An exposed strand edge offers backbone hydrogen bonds, but a binder that pairs with this one must also accommodate the lysines, glutamate and hydrophobic side chains around it. The site lies on the Toprim domain of recombination protein RecR from Mycoplasmopsis pulmonis. All structures and binding changes here are computed predictions, not measurements.

Target sequence: KQLMIFETTSDALKFEKLGIYRGKYFIIKNLIENVKNANEPKWKDKLLHYASNFEEIIIALNPTIEGQITSNYIKVILEEVALKVTKLAQGLP

Starting minibinder: PIYDREILPVDGGVIRARLERDLDDGTLRVLVSTADPADVDQDAALLTRDTLQDAYRVADALSDRYHVTPAPGPEGVPDGYIVLRAIPRSALR

The predicted pose of the binder on its target:
Amino acid sequence: KQLMIFETTSDALKFEKLGIYRGKYFIIKNLIENVKNANEPKWKDKLLHYASNFEEIIIALNPTIEGQITSNYIKVILEEVALKVTKLAQGLP
Amino acid sequence: PIYDREILPVDGGVIRARLERDLDDGTLRVLVSTADPADVDQDAALLTRDTLQDAYRVADALSDRYHVTPAPGPEGVPDGYIVLRAIPRSALR
Repeated sequence: KQLMIFETTSDALKFEKLGIYRGKYFIIKNLIENVKNANEPKWKDKLLHYASNFEEIIIALNPTIEGQITSNYIKVILEEVALKVTKLAQGLP
Repeated sequence: PIYDREILPVDGGVIRARLERDLDDGTLRVLVSTADPADVDQDAALLTRDTLQDAYRVADALSDRYHVTPAPGPEGVPDGYIVLRAIPRSALR
């Protein structure tokens, strides 16, 4: 059971069209923009709630500064609860 | 803007999609219902393949007349919807 995390519904729609993924999608509508002022994201509890039902969490956020900050945050909080977290290759293995 | 409502048939059921038309330029804001409104809010969304495929079918049904893209939820969009923007092809160059 896999859950893939995108920042927009558009990204998820494009990925679904490829026909190669059979898991569910989690859309994060607000990225963490600044490490200095990072409040706890409002989506954190919802992510933790749903992620517990999956065997693998795949982070597919765009490789922007905000996307990297958010990806690292997600990896930390999900690995703290012993979930398997993978980052989707964004042109880099 | 004028609200129009449309029910679109899909395999095994119908899609309830709400259409809001901008009278100035004919752009549509299309709201596609999810299976569980608790899975979508202003911060995050859990989506299934079926939900994404439903949004795809709405986009396809409009694609002859519109260029359809996913859109961020504007202020006031109710929880439990995927938002699409449909720009009339006559307005594109």

Binder residues 44 to 47 form a strand alongside target Tyr25 to Ile27. The preceding binder loop reaches target Lys29, Lys46 and Tyr50, and the following helix lies against target Leu13 and Glu16.

The first mutant combines p.Asp54Ser, p.Tyr56Phe and p.Leu84Phe. Of the original residues only Tyr56, in the helix, holds steady contacts, with target Leu13 and Lys17. The mutant ranks lower than the start, which remains the running best. Phe56 adds target Glu16 and Phe84 reaches Leu13, so extra packing does not ensure a predicted gain.

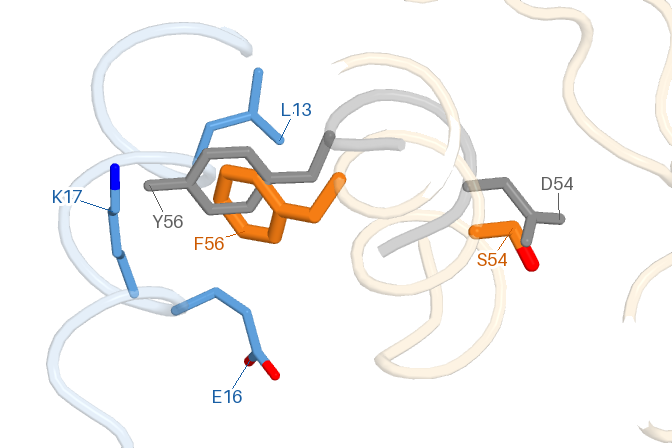
Replacements p.Tyr56Phe and p.Asp54Ser with target Leu13, Glu16 and Lys17; old side chains are gray, new ones orange and target residues blue. In every panel, a dashed line is a polar contact in that particular model; the text follows the consensus of the predictions, so the two can differ.

Replacement p.Thr51Asp alters a helix residue with no lasting target contact. It brings a predicted gain and joins the running best. Asp51 makes no steady contact either, and the binder loses its Ala38 hydrogen bond to target Lys46 and its Leu47 packing against Ile27. The contacts do not explain the gain, though aspartate may stabilize the helix's first turn.

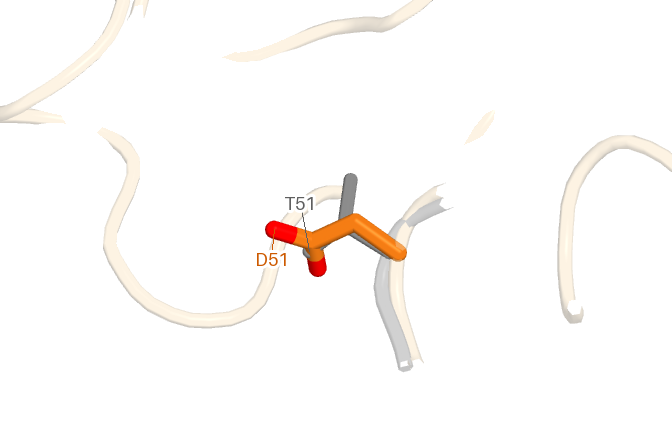
Replacement p.Thr51Asp, with no target residue near enough to draw.

Next come p.Ala45Glu, p.Leu47Arg and p.Ala55Arg. Binder Ala45 and Leu47 pair with the backbone of target Ile27 and Tyr25, while Ala55 grazes Leu13. The predicted loss is large, and the binder cannot be placed reliably. Long charged side chains may disrupt the strand pairing, but no single replacement can be blamed.

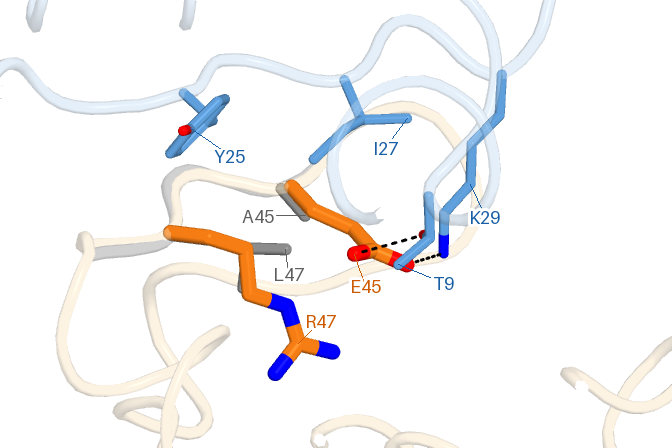
Replacements p.Ala45Glu and p.Leu47Arg with target Thr9, Tyr25, Ile27 and Lys29.

Another mutant carries p.Leu46Tyr, p.Arg49Lys and p.Tyr56Lys. Leu46 rests on target Phe26 and Tyr50, and Tyr56 on Leu13 and Lys17. Arg49 forms a salt bridge with target Glu16, lies against Arg22 and hydrogen-bonds to the Tyr21 backbone. The modelled interaction gets weaker. Tyr46 trades Phe26 for target Leu3, Lys24 and Phe54, Lys49 holds only Glu16, and Lys56 disengages. Any of these could contribute.

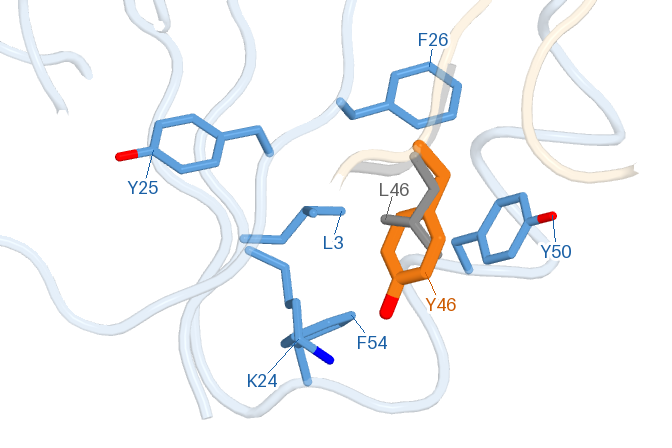
Replacement p.Leu46Tyr among target Leu3, Lys24, Phe26, Tyr50 and Phe54.

With p.Asp39Lys, p.Ala45Val and p.Arg49Asn, the residues changed are those touching target Tyr50, Ile27 and the Glu16 region, respectively. This mutant ranks far lower. Lys39 lacks the aspartate's hydrogen bond to Tyr50, Val45 additionally reaches target Lys29, and Asn49 hydrogen-bonds to Glu16 without a salt bridge. Lost charge pairing and added strand bulk are both plausible costs.

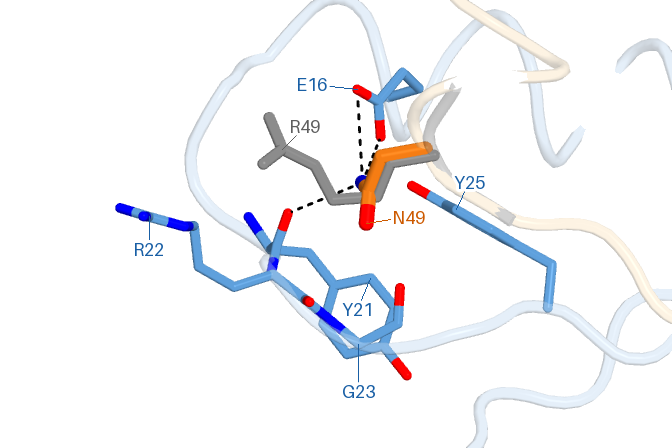
Replacement p.Arg49Asn with target Glu16, Tyr21 and Arg22.

Replacements p.Arg49Val, p.Leu52Tyr and p.Tyr56Ile alter the helix face covering target Leu13 and Glu16, where Leu52 also meets target Ala12 and Tyr25. They are predicted to be very harmful, and no dependable binding arrangement emerges. Valine cannot form the salt bridge, tyrosine may crowd the leucine's site, and beta-branched residues generally suit helices poorly.

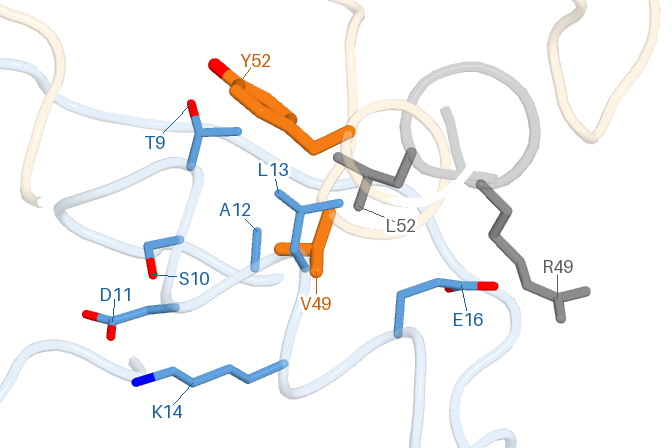
Replacements p.Arg49Val and p.Leu52Tyr, overlaid on the earlier design's pose, with target Ala12, Leu13 and Glu16.

On its own, p.Ala45Val enlarges the strand residue lying against target Ile27. The result is a predicted loss. Val45 keeps both backbone pairing and packing, while binder Asp39 stops packing against target Tyr50 and other contacts form. The branched side chain may shift how the binder sits.

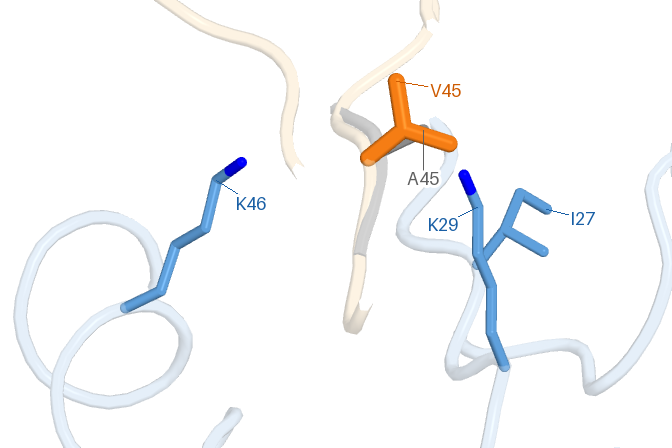
Replacement p.Ala45Val with target Ile27, Lys29 and Lys46.

At the same contact with target Ile27, p.Ala45Tyr introduces an aromatic ring. The mutant ranks lower. Tyr45 stays paired and reaches target Lys29, but binder Asp41 loses its bonds to Lys29 and Lys46, and binder Leu46 leaves Phe26. The ring seems to fit at its neighbours' expense.

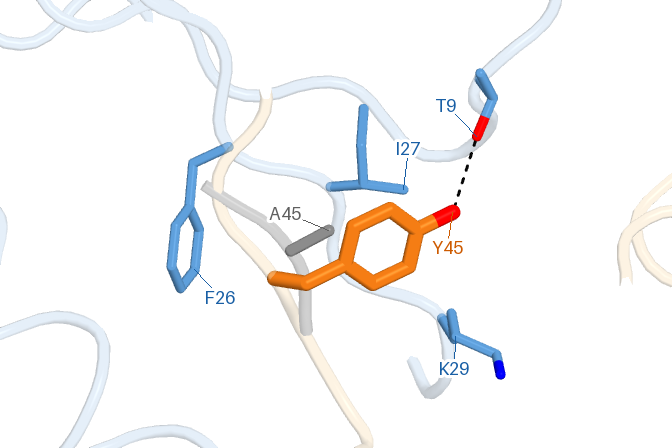
Replacement p.Ala45Tyr with target Phe26, Ile27 and Lys29.

Replacement p.Val14Arg changes a loop residue that has no steady partner on the target. The modelled interaction gets stronger, and this becomes the running best. Arg14 has no such partner either, so the contacts leave the gain unexplained.

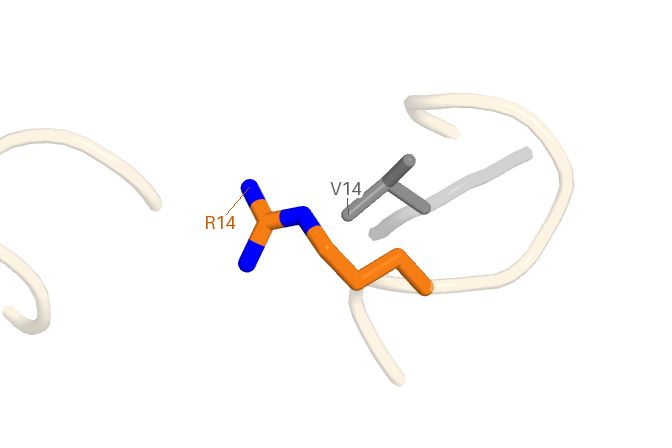
Replacement p.Val14Arg, with no target residue within drawing range.

In p.Arg49Tyr, the helix exchanges the arginine that engages target Glu16, Tyr21 and Arg22. A large predicted loss follows. Tyr49 only brushes Glu16. This isolated change suggests that arginine's charge and hydrogen bonding outweigh any repulsion from nearby target Arg22.

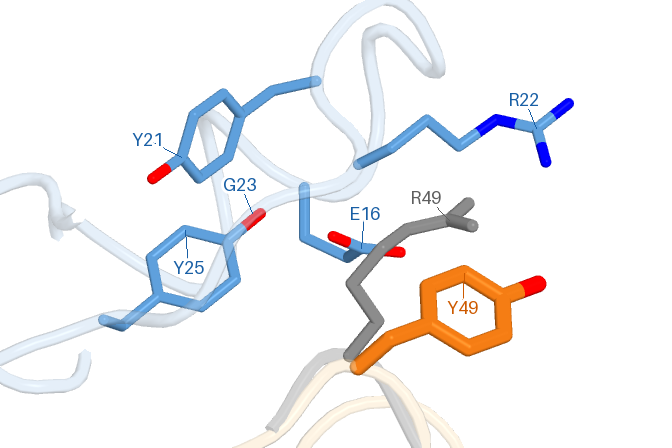
Replacement p.Arg49Tyr with target Glu16, Tyr21 and Arg22.

The next mutant joins p.Ser33Pro, p.Asp39Ala and p.Ala44Ser. Ser33 is a strand residue without steady target contact, Asp39 hydrogen-bonds to target Tyr50, and Ala44 lies on Phe26. It ranks higher, and all three replacements enter the running best. Pro33 remains out of contact, Ala39 still packs against Tyr50, and Ser44 keeps Phe26. The Tyr50 hydrogen bond appears dispensable, but the source of the gain is unclear.

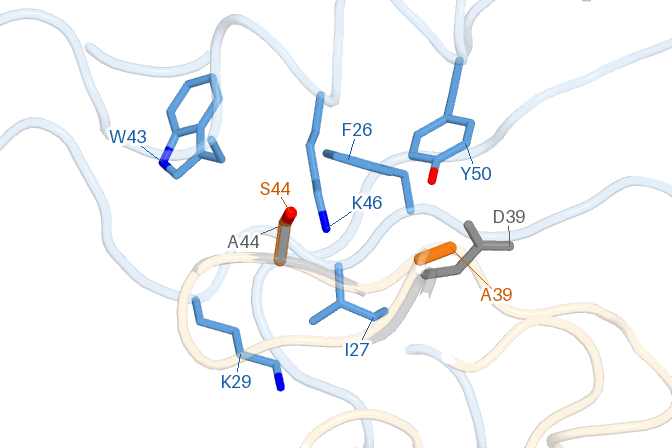
Replacements p.Ala44Ser and p.Asp39Ala with target Phe26, Lys46 and Tyr50.

Together, p.Ala45Tyr, p.Arg49Lys and p.Ile82Ala change the alanine paired with target Ile27, the arginine bridging to Glu16, and a strand isoleucine that grazes target Thr9. The modelled interaction gets much weaker, leaving the binder's placement uncertain. Tyr45 is already unfavourable alone; altered hydrogen bonding at position 49 or a cavity left by Ile82 may add to the cost.

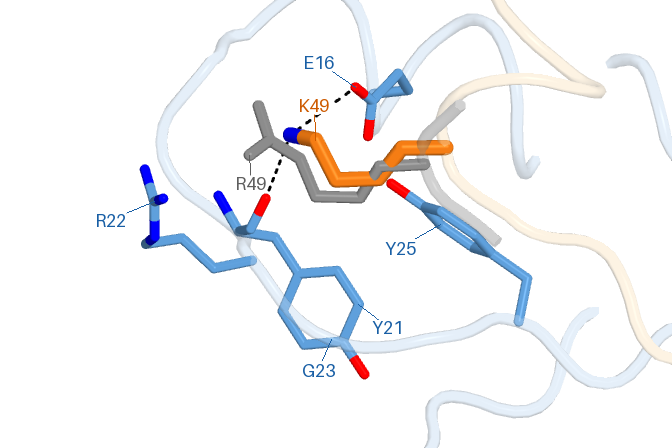
Replacement p.Arg49Lys with target Glu16, Tyr21 and Arg22.

Replacement p.Asp36Ile puts a hydrophobic side chain at a loop position that skims target Tyr50. It is predicted to be harmless, with no clear benefit, and is not kept. Ile36 touches Tyr50 just as lightly, probably too little for its chemistry to matter.

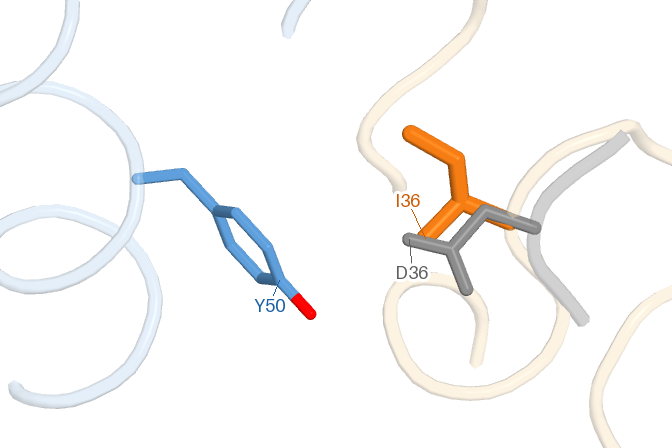
Replacement p.Asp36Ile with target Tyr50.

With p.Ser44Asp, the strand residue resting on target Phe26 becomes acidic. The mutant ranks about level, so the running best keeps serine. Asp44 retains Phe26, reaches target Trp43 and forms a salt bridge with Lys46, while binder Ala38 and Ala39 release Lys46 and Tyr50. These changes may cancel out.

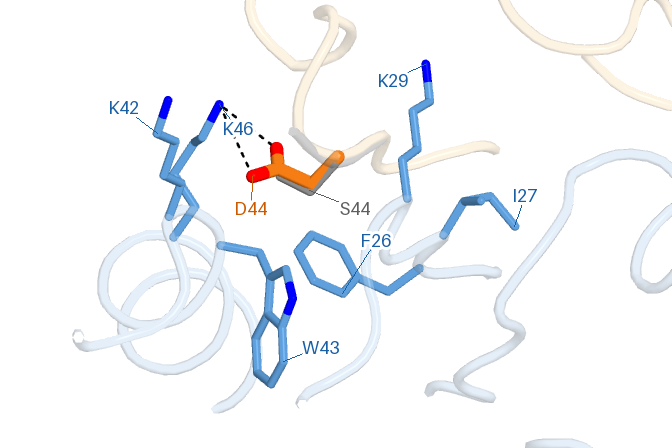
Replacement p.Ser44Asp with target Phe26, Trp43 and Lys46.

Another mutant combines p.Val40Ala, p.Pro70Leu and p.Ile82Gly. Pro70, in a strand, sits against target Ser10 and Leu13, while Val40 and Ile82 only brush target Lys29 and Thr9. It ranks far lower. Leu70 keeps Leu13 and swaps Ser10 for Thr9, Ala40 and Gly82 hold no contacts, and binder Ala38 and Asp41 lose their backbone hydrogen bonds to the target. Glycine may loosen the binder's sheet, though its share cannot be separated.

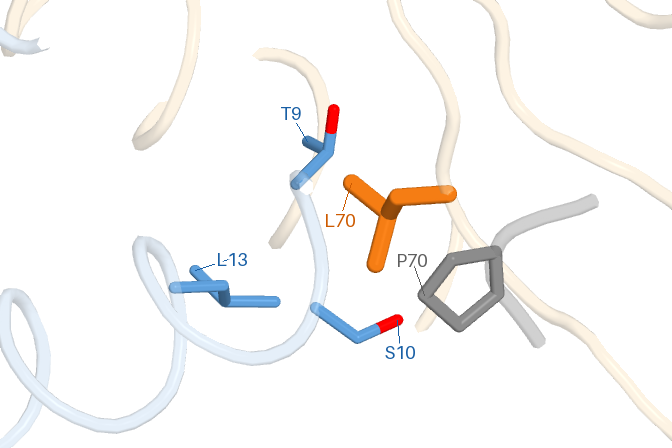
Replacement p.Pro70Leu with target Thr9, Ser10 and Leu13.

Replacement p.Asp43Tyr changes a loop residue that pairs with the backbone of target Lys29 and leans on Lys42. The modelled interaction is essentially unchanged, and aspartate stays. Tyr43 preserves both contacts, suggesting that this position works mainly through its backbone.

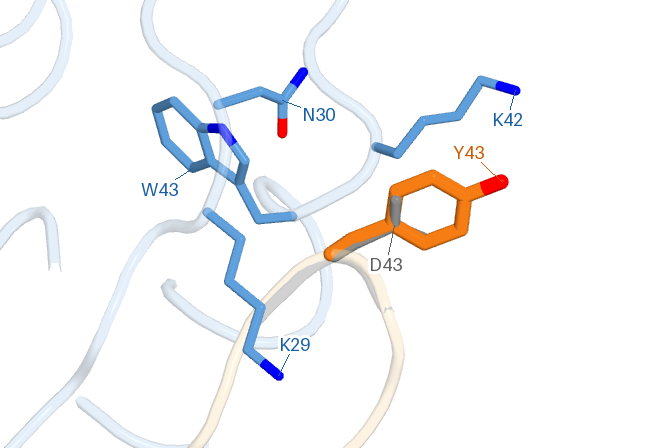
Replacement p.Asp43Tyr with target Lys29, Asn30, Lys42 and Trp43.

In p.Ala45Pro, proline takes over the strand position paired with target Ile27. This is predicted to be harmful. Pro45 still packs against Ile27 and keeps a backbone hydrogen bond to it, but the preceding loop rearranges its bonds to target Lys29 and Lys46. Proline's constrained ring and missing amide hydrogen probably suit this strand poorly.

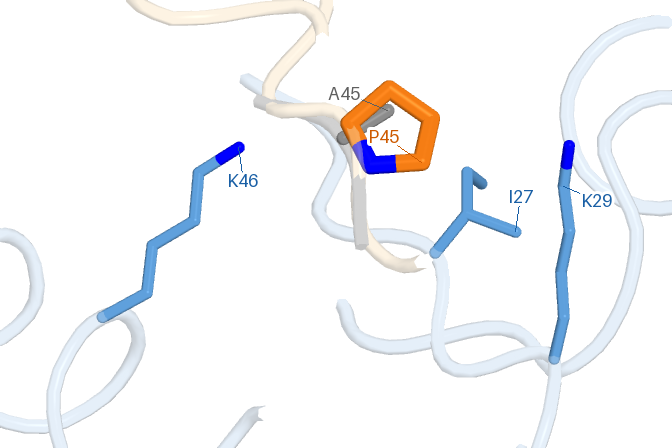
Replacement p.Ala45Pro with target Ile27, Lys29 and Lys46.

Replacements p.Ala38Pro, p.Gln42Asp and p.Tyr56Phe span loop and helix. Ala38 hydrogen-bonds through its backbone to target Lys46, Gln42 skims target Lys29, and Tyr56 both packs against target Leu13 and hydrogen-bonds to its backbone. The predicted loss is large. Asp42 gains a salt bridge with Lys46, but Pro38 scarcely reaches that lysine, and Phe56 covers Leu13, Glu16 and Lys17 with no hydroxyl to offer. The missing hydrogen bonds may outweigh the new charge pair.

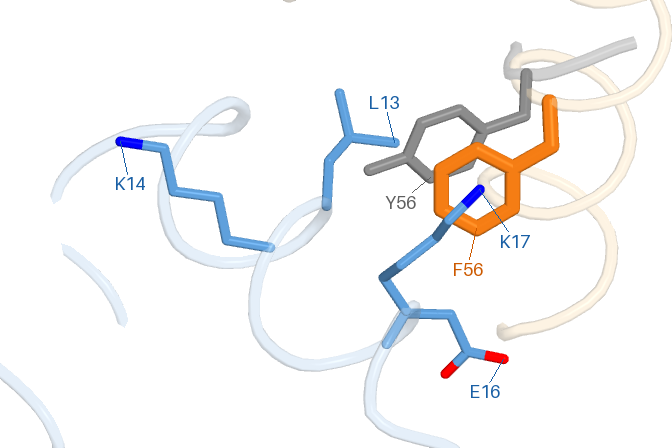
Replacement p.Tyr56Phe with target Leu13, Glu16 and Lys17.

The best design of the series carries p.Val14Arg, p.Ser33Pro, p.Asp39Ala, p.Ala44Ser and p.Thr51Asp. It ranks far higher than the start, and its interface is predicted with confidence.

Final minibinder: PIYDREILPVDGGRIRARLERDLDDGTLRVLVPTADPAAVDQDSALLTRDDLQDAYRVADALSDRYHVTPAPGPEGVPDGYIVLRAIPRSALR

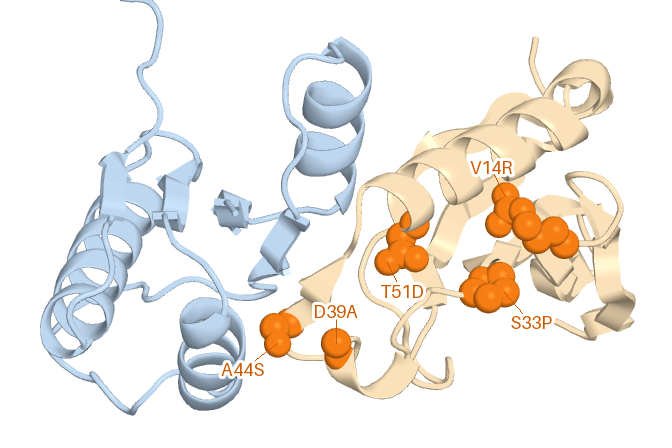
The final complex, with the target pale blue, the binder pale orange and side chains that differ from the start as orange spheres.

Against this target, the predictions favour a binder whose residues 43, 45 and 47 pair with the backbone of target Lys29, Ile27 and Tyr25. Position 45 does best as alanine, since valine, tyrosine and proline each rank lower alone. In the helix, arginine is favoured at 49, where it reaches both target Glu16 and the Tyr21 backbone. Binder Leu46 on target Phe26 and Tyr50, and binder Leu52, Tyr56 and Pro70 around target Leu13, supply the hydrophobic packing. They look worth keeping, as do Ala38 and Leu47, although all are changed only in combinations.

Binder positions 36, 43 and 44 tolerate the alternatives tried, and alanine suffices at 39. Arg14 and Asp51 are each predicted to be helpful without steady target contact. The predictions argue against bulk or proline at 45, against an uncharged residue at 49 and, less directly, against long charged side chains at 45 and 47 or giving up the Tyr56 hydroxyl.